# Fitting an antibody Fv to a SWIM-type domain-containing protein

A leucine on one strand of the target, a SWIM-type domain-containing protein, sat where the heavy chain (HC) and light chain (LC) of the starting antibody met. All structures and binding outcomes here came from computational prediction, not measurement.

Target: MDGTLPAVAEELLKEIRKAFRETSHVPDDLLLGLKFVFGPSAVPALDLVDQRSVTRVVSPSGRTAYQVLGSSGKLYTCYSSCHFCTCPAFGFTVLQKSESLLCKHILAVYLSQAMEACQELTVSEEQLTSILLAEEEDEG

Starting Fv: VH: QVQLQESGPGLVKPSETLSLTCTVSGFSVKDAAWHWVRQAPGKGLEWLGVILNGVIPAYNTPFTSRLTISVDTSKNQFSLKLSSVTAADTAVYYCARIYGGPFDHWGQGTLVTVSS VL: EIVLTQSPDFQSVTPKEKVTITCRASQSVRTWLHWYQQKPDQSPKLLIKHATTLESGIPSRFSGSGSGTDFTLTINSLEAEDAATYYCQQHNKSPFTFGQGTKLEIK

Predicted starting complex, target first:
Amino acid sequence: MDGTLPAVAEELLKEIRKAFRETSHVPDDLLLGLKFVFGPSAVPALDLVDQRSVTRVVSPSGRTAYQVLGSSGKLYTCYSSCHFCTCPAFGFTVLQKSESLLCKHILAVYLSQAMEACQELTVSEEQLTSILLAEEEDEG
Amino acid sequence: QVQLQESGPGLVKPSETLSLTCTVSGFSVKDAAWHWVRQAPGKGLEWLGVILNGVIPAYNTPFTSRLTISVDTSKNQFSLKLSSVTAADTAVYYCARIYGGPFDHWGQGTLVTVSS
Amino acid sequence: EIVLTQSPDFQSVTPKEKVTITCRASQSVRTWLHWYQQKPDQSPKLLIKHATTLESGIPSRFSGSGSGTDFTLTINSLEAEDAATYYCQQHNKSPFTFGQGTKLEIK
């Protein structure tokens, strides 16, 4: 965690990681906590995790970005270090209306990290930088 | 329904460039991850690489100097170019898409023979 | 690179018998291991995803088990149509790799 979430949200994600590593299962009380803390993003994010939709795109230096496969097969790019996502819900609900703490894609990244459900794709440093540049153009 | 189909020359001379195109229907090529996999005759499957969201390729290590994967969004296609081919590059080439981790959509495959 | 080693390379089997194919990974792939069936002159077909989950439309006689480094594909009561080559494939970490394949033939 990069420390930009409220403490209760960070502790909840830590408890989920602990429970999953011990039992390979997330207890119902932690699932209810997710719904309480993250609101309507929680259930869709859990579905994305269950479908193994999150890829960690990593460079040899360790720089990372996350790609989340939506139910339609469309990929969204997320950056956990700045709580950023290229999806329309992030732009509207998170940035403009400030109604949700995280969009479902960013929450799915955090949950996938906690539940060890990220696949890994290694790219070059130049290719990772191209992800950043391409997302700036697409956001236009 | 998403469909993938490979096309390109079936015969390529040694030292030249193998060039294949995968035509995608039912989905936009710029919005997903598109892969190339090959299978030499009588051999197993080998992952060649992927292109993410139409712009970001990642290649299997032995191919990084010879392989280019690119996208043509106007035709909804993605392509493979493999330079400096030898007989070892003779194979059936598949384009494929990932959904949820595994390769769940495959093209029919196209045989490319490298010979004089 | 994660190497996947299948066993056996080849097996001649009698219909209605149970068939077991193994796949061993050179390092842990957690549960990100998939099984494919390939018939001659056809594209590979997904059977089992994430070690144990049967793909929609695949007969229930197919099952998968394992995690980490040791995985098994089981056919419980082989049918003639199951003669094919079977591949395991890992999607835990690039480069994504396949096992060398296991060919099943009917006696």

Numbering runs sequentially along each chain. Binder residues carry HC or LC, and unprefixed residues are the target's. Each mutant was built on the current lead, initially the starting Fv.

## The HC loops around Leu69, Leu75 and Gln127

HC Y99R/LC R30G replaced a CDR-H3 tyrosine resting on Leu69 and a CDR-L1 arginine hydrogen-bonded to the Glu116 and Cys118 backbones. Per the model, the pair probably did not alter affinity, and the lead stayed. HC Arg99 bonded to the Ser71 backbone, perhaps offsetting the lost LC bonds, while HC Ile56 came off Gln127.

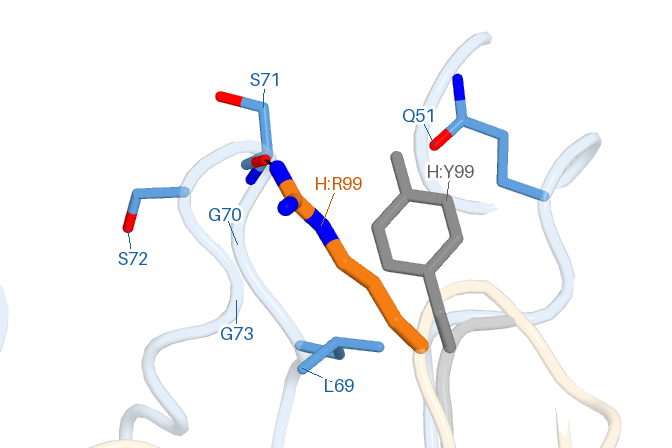
HC Y99R near Leu69 and Ser71, with the old side chain gray, the new one orange and target residues blue. The close-ups each come from a single predicted structure, whose polar contacts are dashed; the text counts only contacts that most of the models share.

HC A33F enlarged a CDR-H1 alanine that only grazed Leu75. Computed against the current lead, the outcome was strongly negative for binding. No reliable pose emerged, so any trouble accommodating the ring is conjecture.

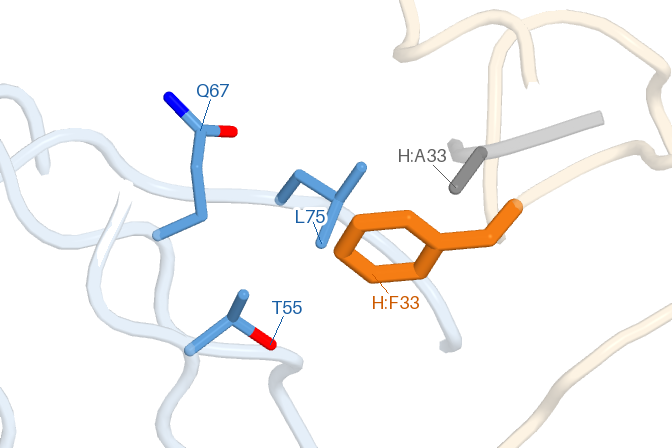
HC A33F with Thr55, Gln67 and Leu75.

HC D31G/G100S changed a CDR-H1 aspartate that lay against Lys74 and paired backbones with Leu75, plus a CDR-H3 glycine brushing Gln51, Arg52 and Leu69. This mutant was predicted to be a far poorer binder than the current lead. Its placement was uncertain, and neither replacement could be blamed alone.

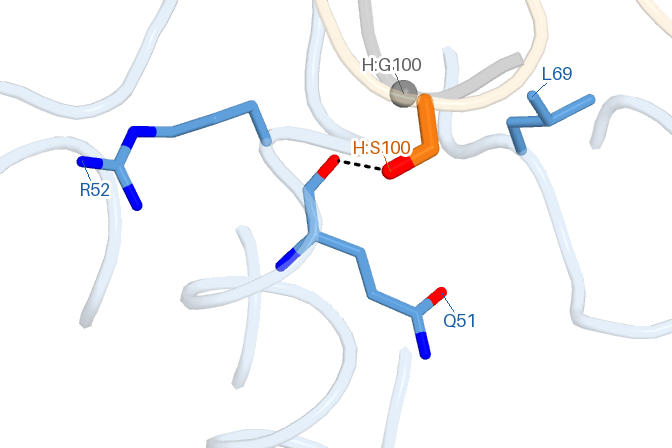
HC G100S with Gln51, Arg52 and Leu69.

HC A58S added a hydroxyl to a CDR-H2 alanine touching Leu121. In this binder it was a neutral change for modelled binding. The serine kept that contact and bonded to the Thr122 backbone, but HC Ile56 lost Gln127, possibly cancelling the gain.

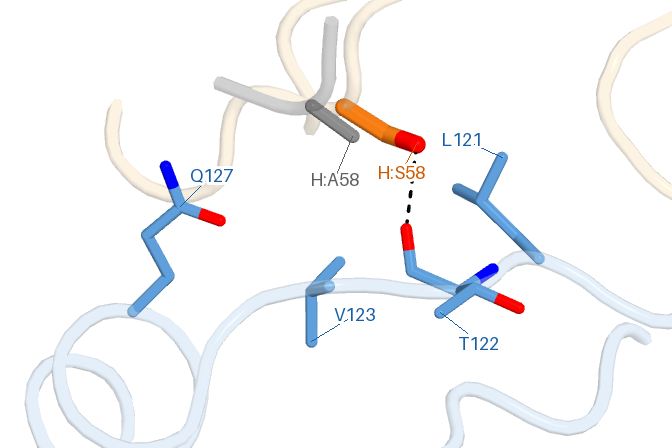
HC A58S with Leu121, Thr122 and Gln127.

HC A33F/P57T changed the alanine near Leu75 together with a CDR-H2 proline whose backbone bonded to Gln127. Per the model, the pair probably boosted affinity, and it became the current lead. HC Phe33 settled against Leu75, and HC Thr57 kept the Gln127 bond. CDR-H1 traded its backbone pairing with Leu75 for one with Gly73, while HC Leu52 moved from Leu121 to Leu75. Since the phenylalanine alone had fared badly, removing the proline may have let the loops adjust around it.

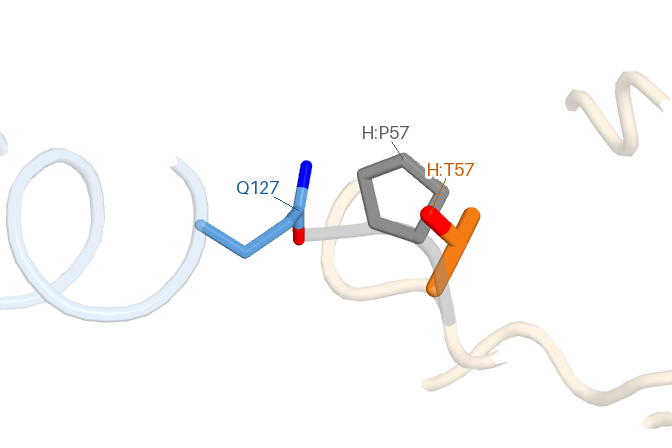
HC P57T beside Gln127.

HC Y99Q/LC W32I removed two aromatics. The tyrosine now touched Leu69 and Gly73 and bonded to the Ser71 and Gly73 backbones, while the CDR-L1 tryptophan covered Arg52 and Ala117 through Gln119. Against the current lead, the computed outcome was flat. HC Gln99 kept only Leu69 and LC Ile32 only Gln119, though a salt bridge from LC Lys93 to Glu120 may have compensated.

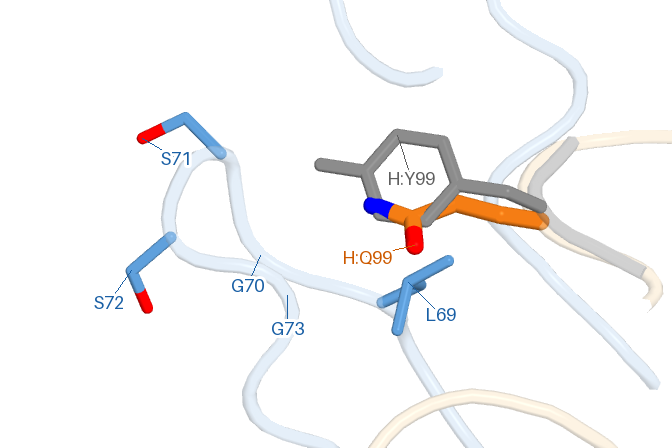
HC Y99Q with Leu69, Ser71 and Gly73.

HC F33L exchanged the ring on Leu75 for a smaller, branched side chain. The prediction was a poorer binder than the current lead. HC Leu33 scarcely reached Leu75, suggesting that this loop arrangement needed the ring's reach.

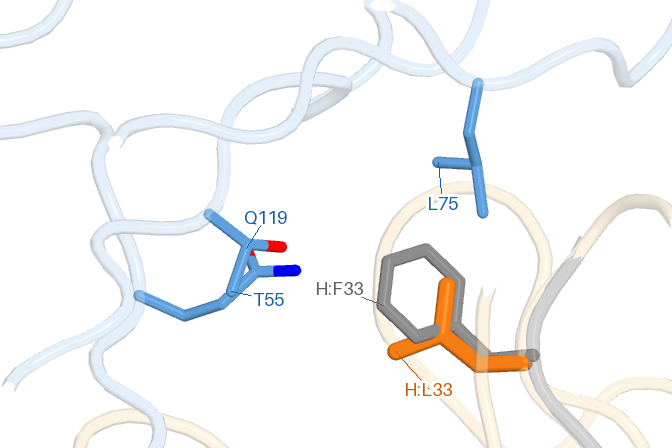
HC F33L with Thr55, Leu75 and Gln119.

## The LC loops along Gln119 to Thr122

LC W32Q/S94I altered the tryptophan over Arg52 and Gln119, along with a CDR-L3 serine that paired backbones with Glu120, touched Leu121 and bonded to the Thr122 backbone. Introduced together, they were a large setback for predicted binding. No dependable pose resulted, though isoleucine could not have supplied the serine's hydroxyl.

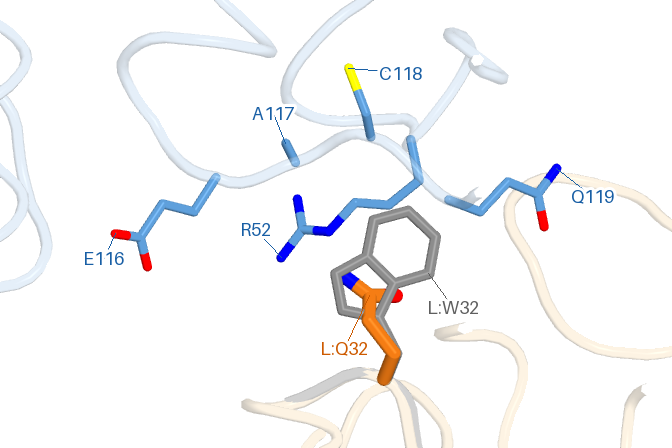
LC W32Q laid onto the earlier design's pose, with Arg52, Cys118 and Gln119.

LC S94E/F96M changed the same serine and a CDR-L3 phenylalanine lying against Leu121. Per the model, this probably lowered affinity sharply. The complex could not be placed with confidence, but a new carboxylate near Glu120 is one plausible cause.

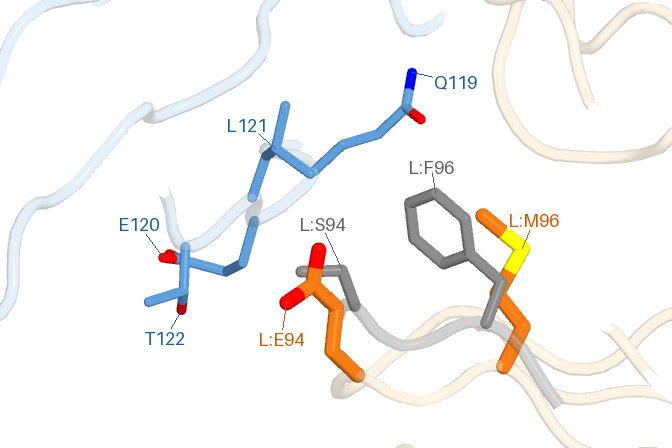
LC S94E/F96M with Gln119 through Thr122.

LC H91T shortened a CDR-L3 histidine that touched and hydrogen-bonded to Gln119. The computed outcome was positive for binding, and the replacement joined the current lead. LC Thr91 bonded to Gln119 through its backbone, and LC Phe96 gained contact with that glutamine. The smaller side chain may have let Gln119 seat better.

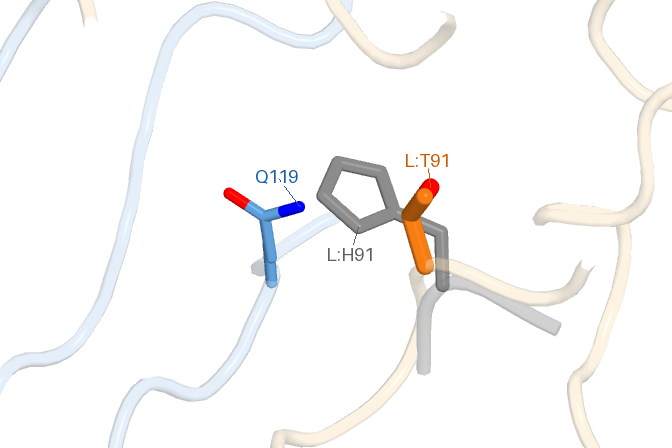
LC H91T beside Gln119.

## Contacts across the target's strands

HC L52H/LC H50Q replaced a CDR-H2 leucine against Gln67 and Leu75 and a CDR-L2 histidine against Arg52. This was modelled as a poorer binder than the current lead. HC His52 bonded to Gln67 and kept Leu75, and LC Gln50 still met Arg52, so the contacts did not explain the drop.

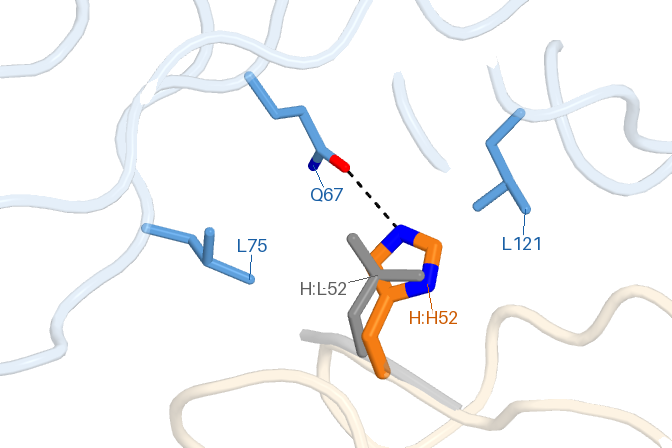
HC L52H with Gln67, Leu75 and Leu121.

HC D31G/LC S94T removed the aspartate resting on Gly73 and Lys74 and added a methyl to the serine alongside Glu120 to Thr122. In this binder the pair was a setback for predicted binding. LC Thr94 kept the serine's contacts, whereas HC Gly31 only skimmed Gly73 and Leu75, and HC Val50 lost Leu121. Thinner packing may be responsible, but neither replacement was isolated.

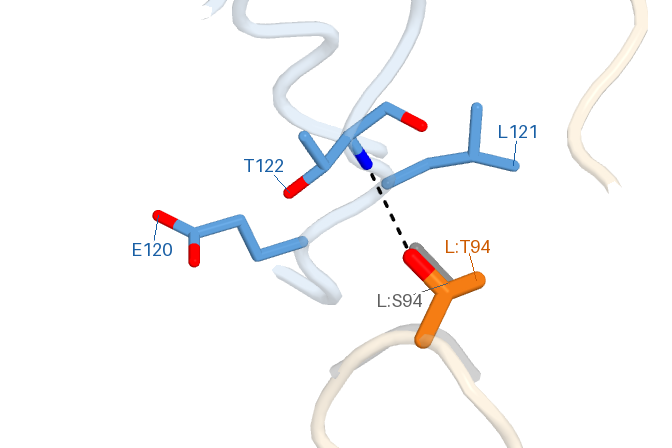
LC S94T with Glu120, Leu121 and Thr122.

HC Y99F took the hydroxyl off the tyrosine that lay on Leu69 and Gly73 and bonded to the Ser71 and Gly73 backbones. Per the model, affinity probably did not change. The ring kept its packing without those bonds, suggesting that they added little over bonds to water.

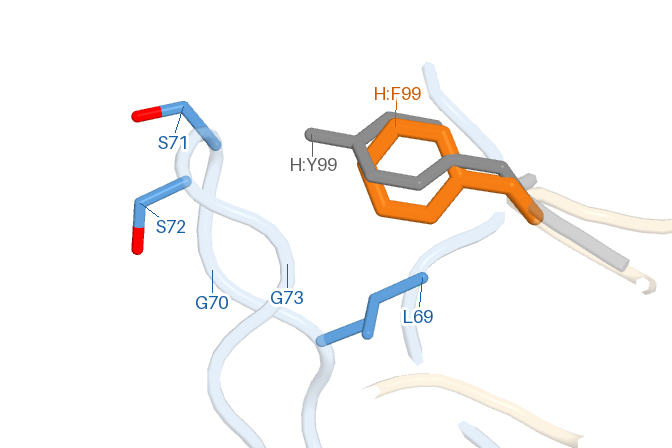
HC Y99F with Leu69, Ser71 and Gly73.

LC S94A likewise removed a hydroxyl, from the serine holding Glu120, Leu121 and Thr122. Computed against the current lead, the outcome was strongly negative. LC Ala94 made only glancing contact with Glu120 and Leu121, and even the backbone pairing disappeared. The hydroxyl probably anchored CDR-L3 along this strand.

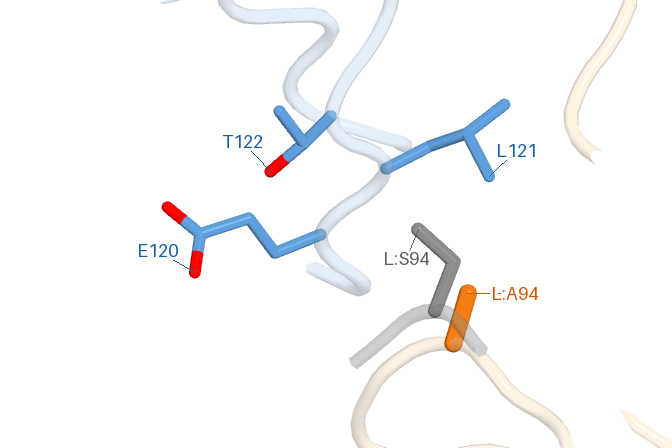
LC S94A with Glu120, Leu121 and Thr122.

## CDR-H2 at the helix and CDR-H3 near Gln51

HC I56F/A58V enlarged the residues touching Ile131 on a target helix and Leu121 on the strand, respectively. The mutant was predicted to bind less well than the current lead. Both contacts persisted, so the cause was unclear, although crowding is possible.

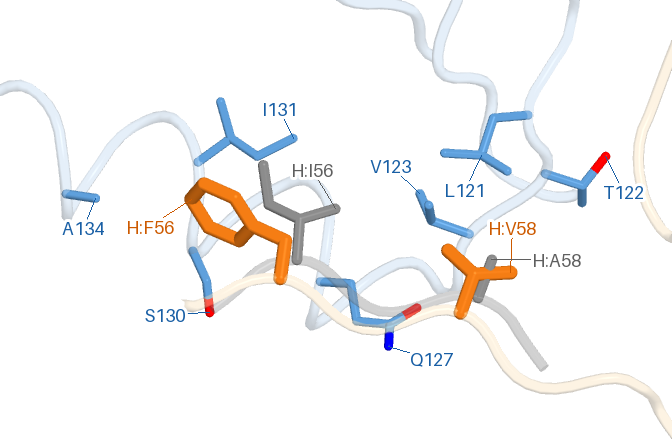
HC I56F/A58V with Leu121, Gln127 and Ile131.

HC I98E/G100N changed a CDR-H3 isoleucine with no lasting target contact and the glycine brushing Gln51, Arg52 and Leu69. Introduced together, they were an improvement for predicted binding and were carried into the current lead. HC Glu98 bonded to Gln119, while HC Asn100 bonded to the Gln51 backbone and lay against Gln51 and Arg52. Either or both may have helped by engaging polar groups that the loop had left unused.

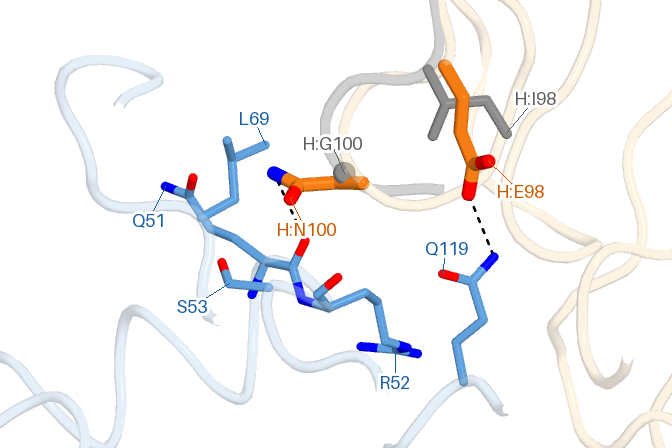
HC I98E/G100N with Gln51, Arg52 and Gln119.

HC T57S/E98H replaced the threonine whose backbone held Gln127 and the glutamate bonded to Gln119. Per the model, affinity probably stayed level, and the lead was retained. HC Ser57 added a side-chain bond to Gln127, HC His98 hardly reached Gln119, and HC Asn100 lost Gln51. New packing by HC Tyr99 on Ser71 and Ser72, and by LC Phe96 on Leu121, may have balanced the losses.

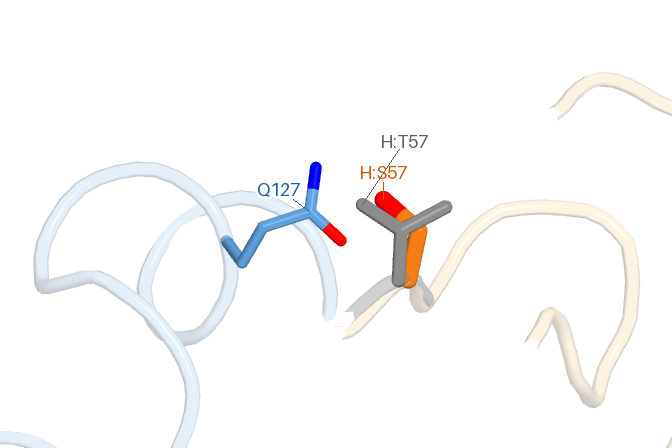
HC T57S beside Gln127.

## The interface as a whole

The best design carried HC A33F/P57T/I98E/G100N and LC H91T. It was predicted to bind far better than the start, with a confidently modelled interface.

Final Fv: VH: QVQLQESGPGLVKPSETLSLTCTVSGFSVKDAFWHWVRQAPGKGLEWLGVILNGVITAYNTPFTSRLTISVDTSKNQFSLKLSSVTAADTAVYYCAREYNGPFDHWGQGTLVTVSS VL: EIVLTQSPDFQSVTPKEKVTITCRASQSVRTWLHWYQQKPDQSPKLLIKHATTLESGIPSRFSGSGSGTDFTLTINSLEAEDAATYYCQQTNKSPFTFGQGTKLEIK

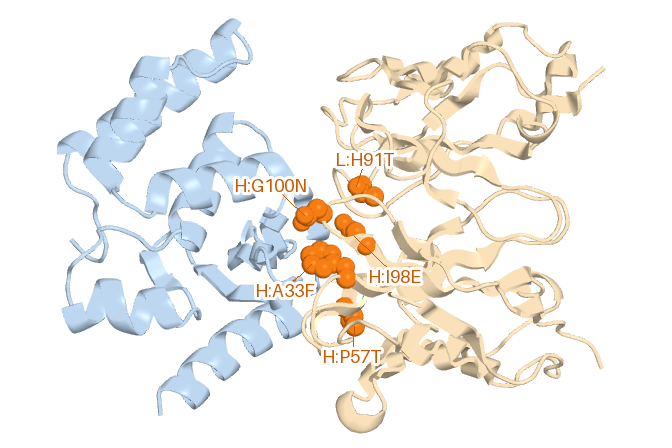
The final complex, with the target pale blue, the binder pale orange and side chains differing from the start as orange spheres.

The predictions favor a CDR-L3 lying along Gln119 to Thr122, with threonine rather than histidine at LC 91 and a small hydroxyl side chain at LC 94. Every mutant that replaced LC Ser94 fared worse, though only alanine was tested alone. Over Leu75 they favor HC Phe33, provided HC Pro57 gives way to a residue such as threonine. In CDR-H3 they favor the polar pair HC Glu98 and HC Asn100, facing Gln119 and Gln51, whereas HC 99 tolerated several side chains and did not need its hydroxyl.

On the weaker evidence of paired replacements, the predictions also favor keeping HC Leu52 and LC His50, and avoiding glycine at HC 31 and extra bulk at HC 56 and HC 58.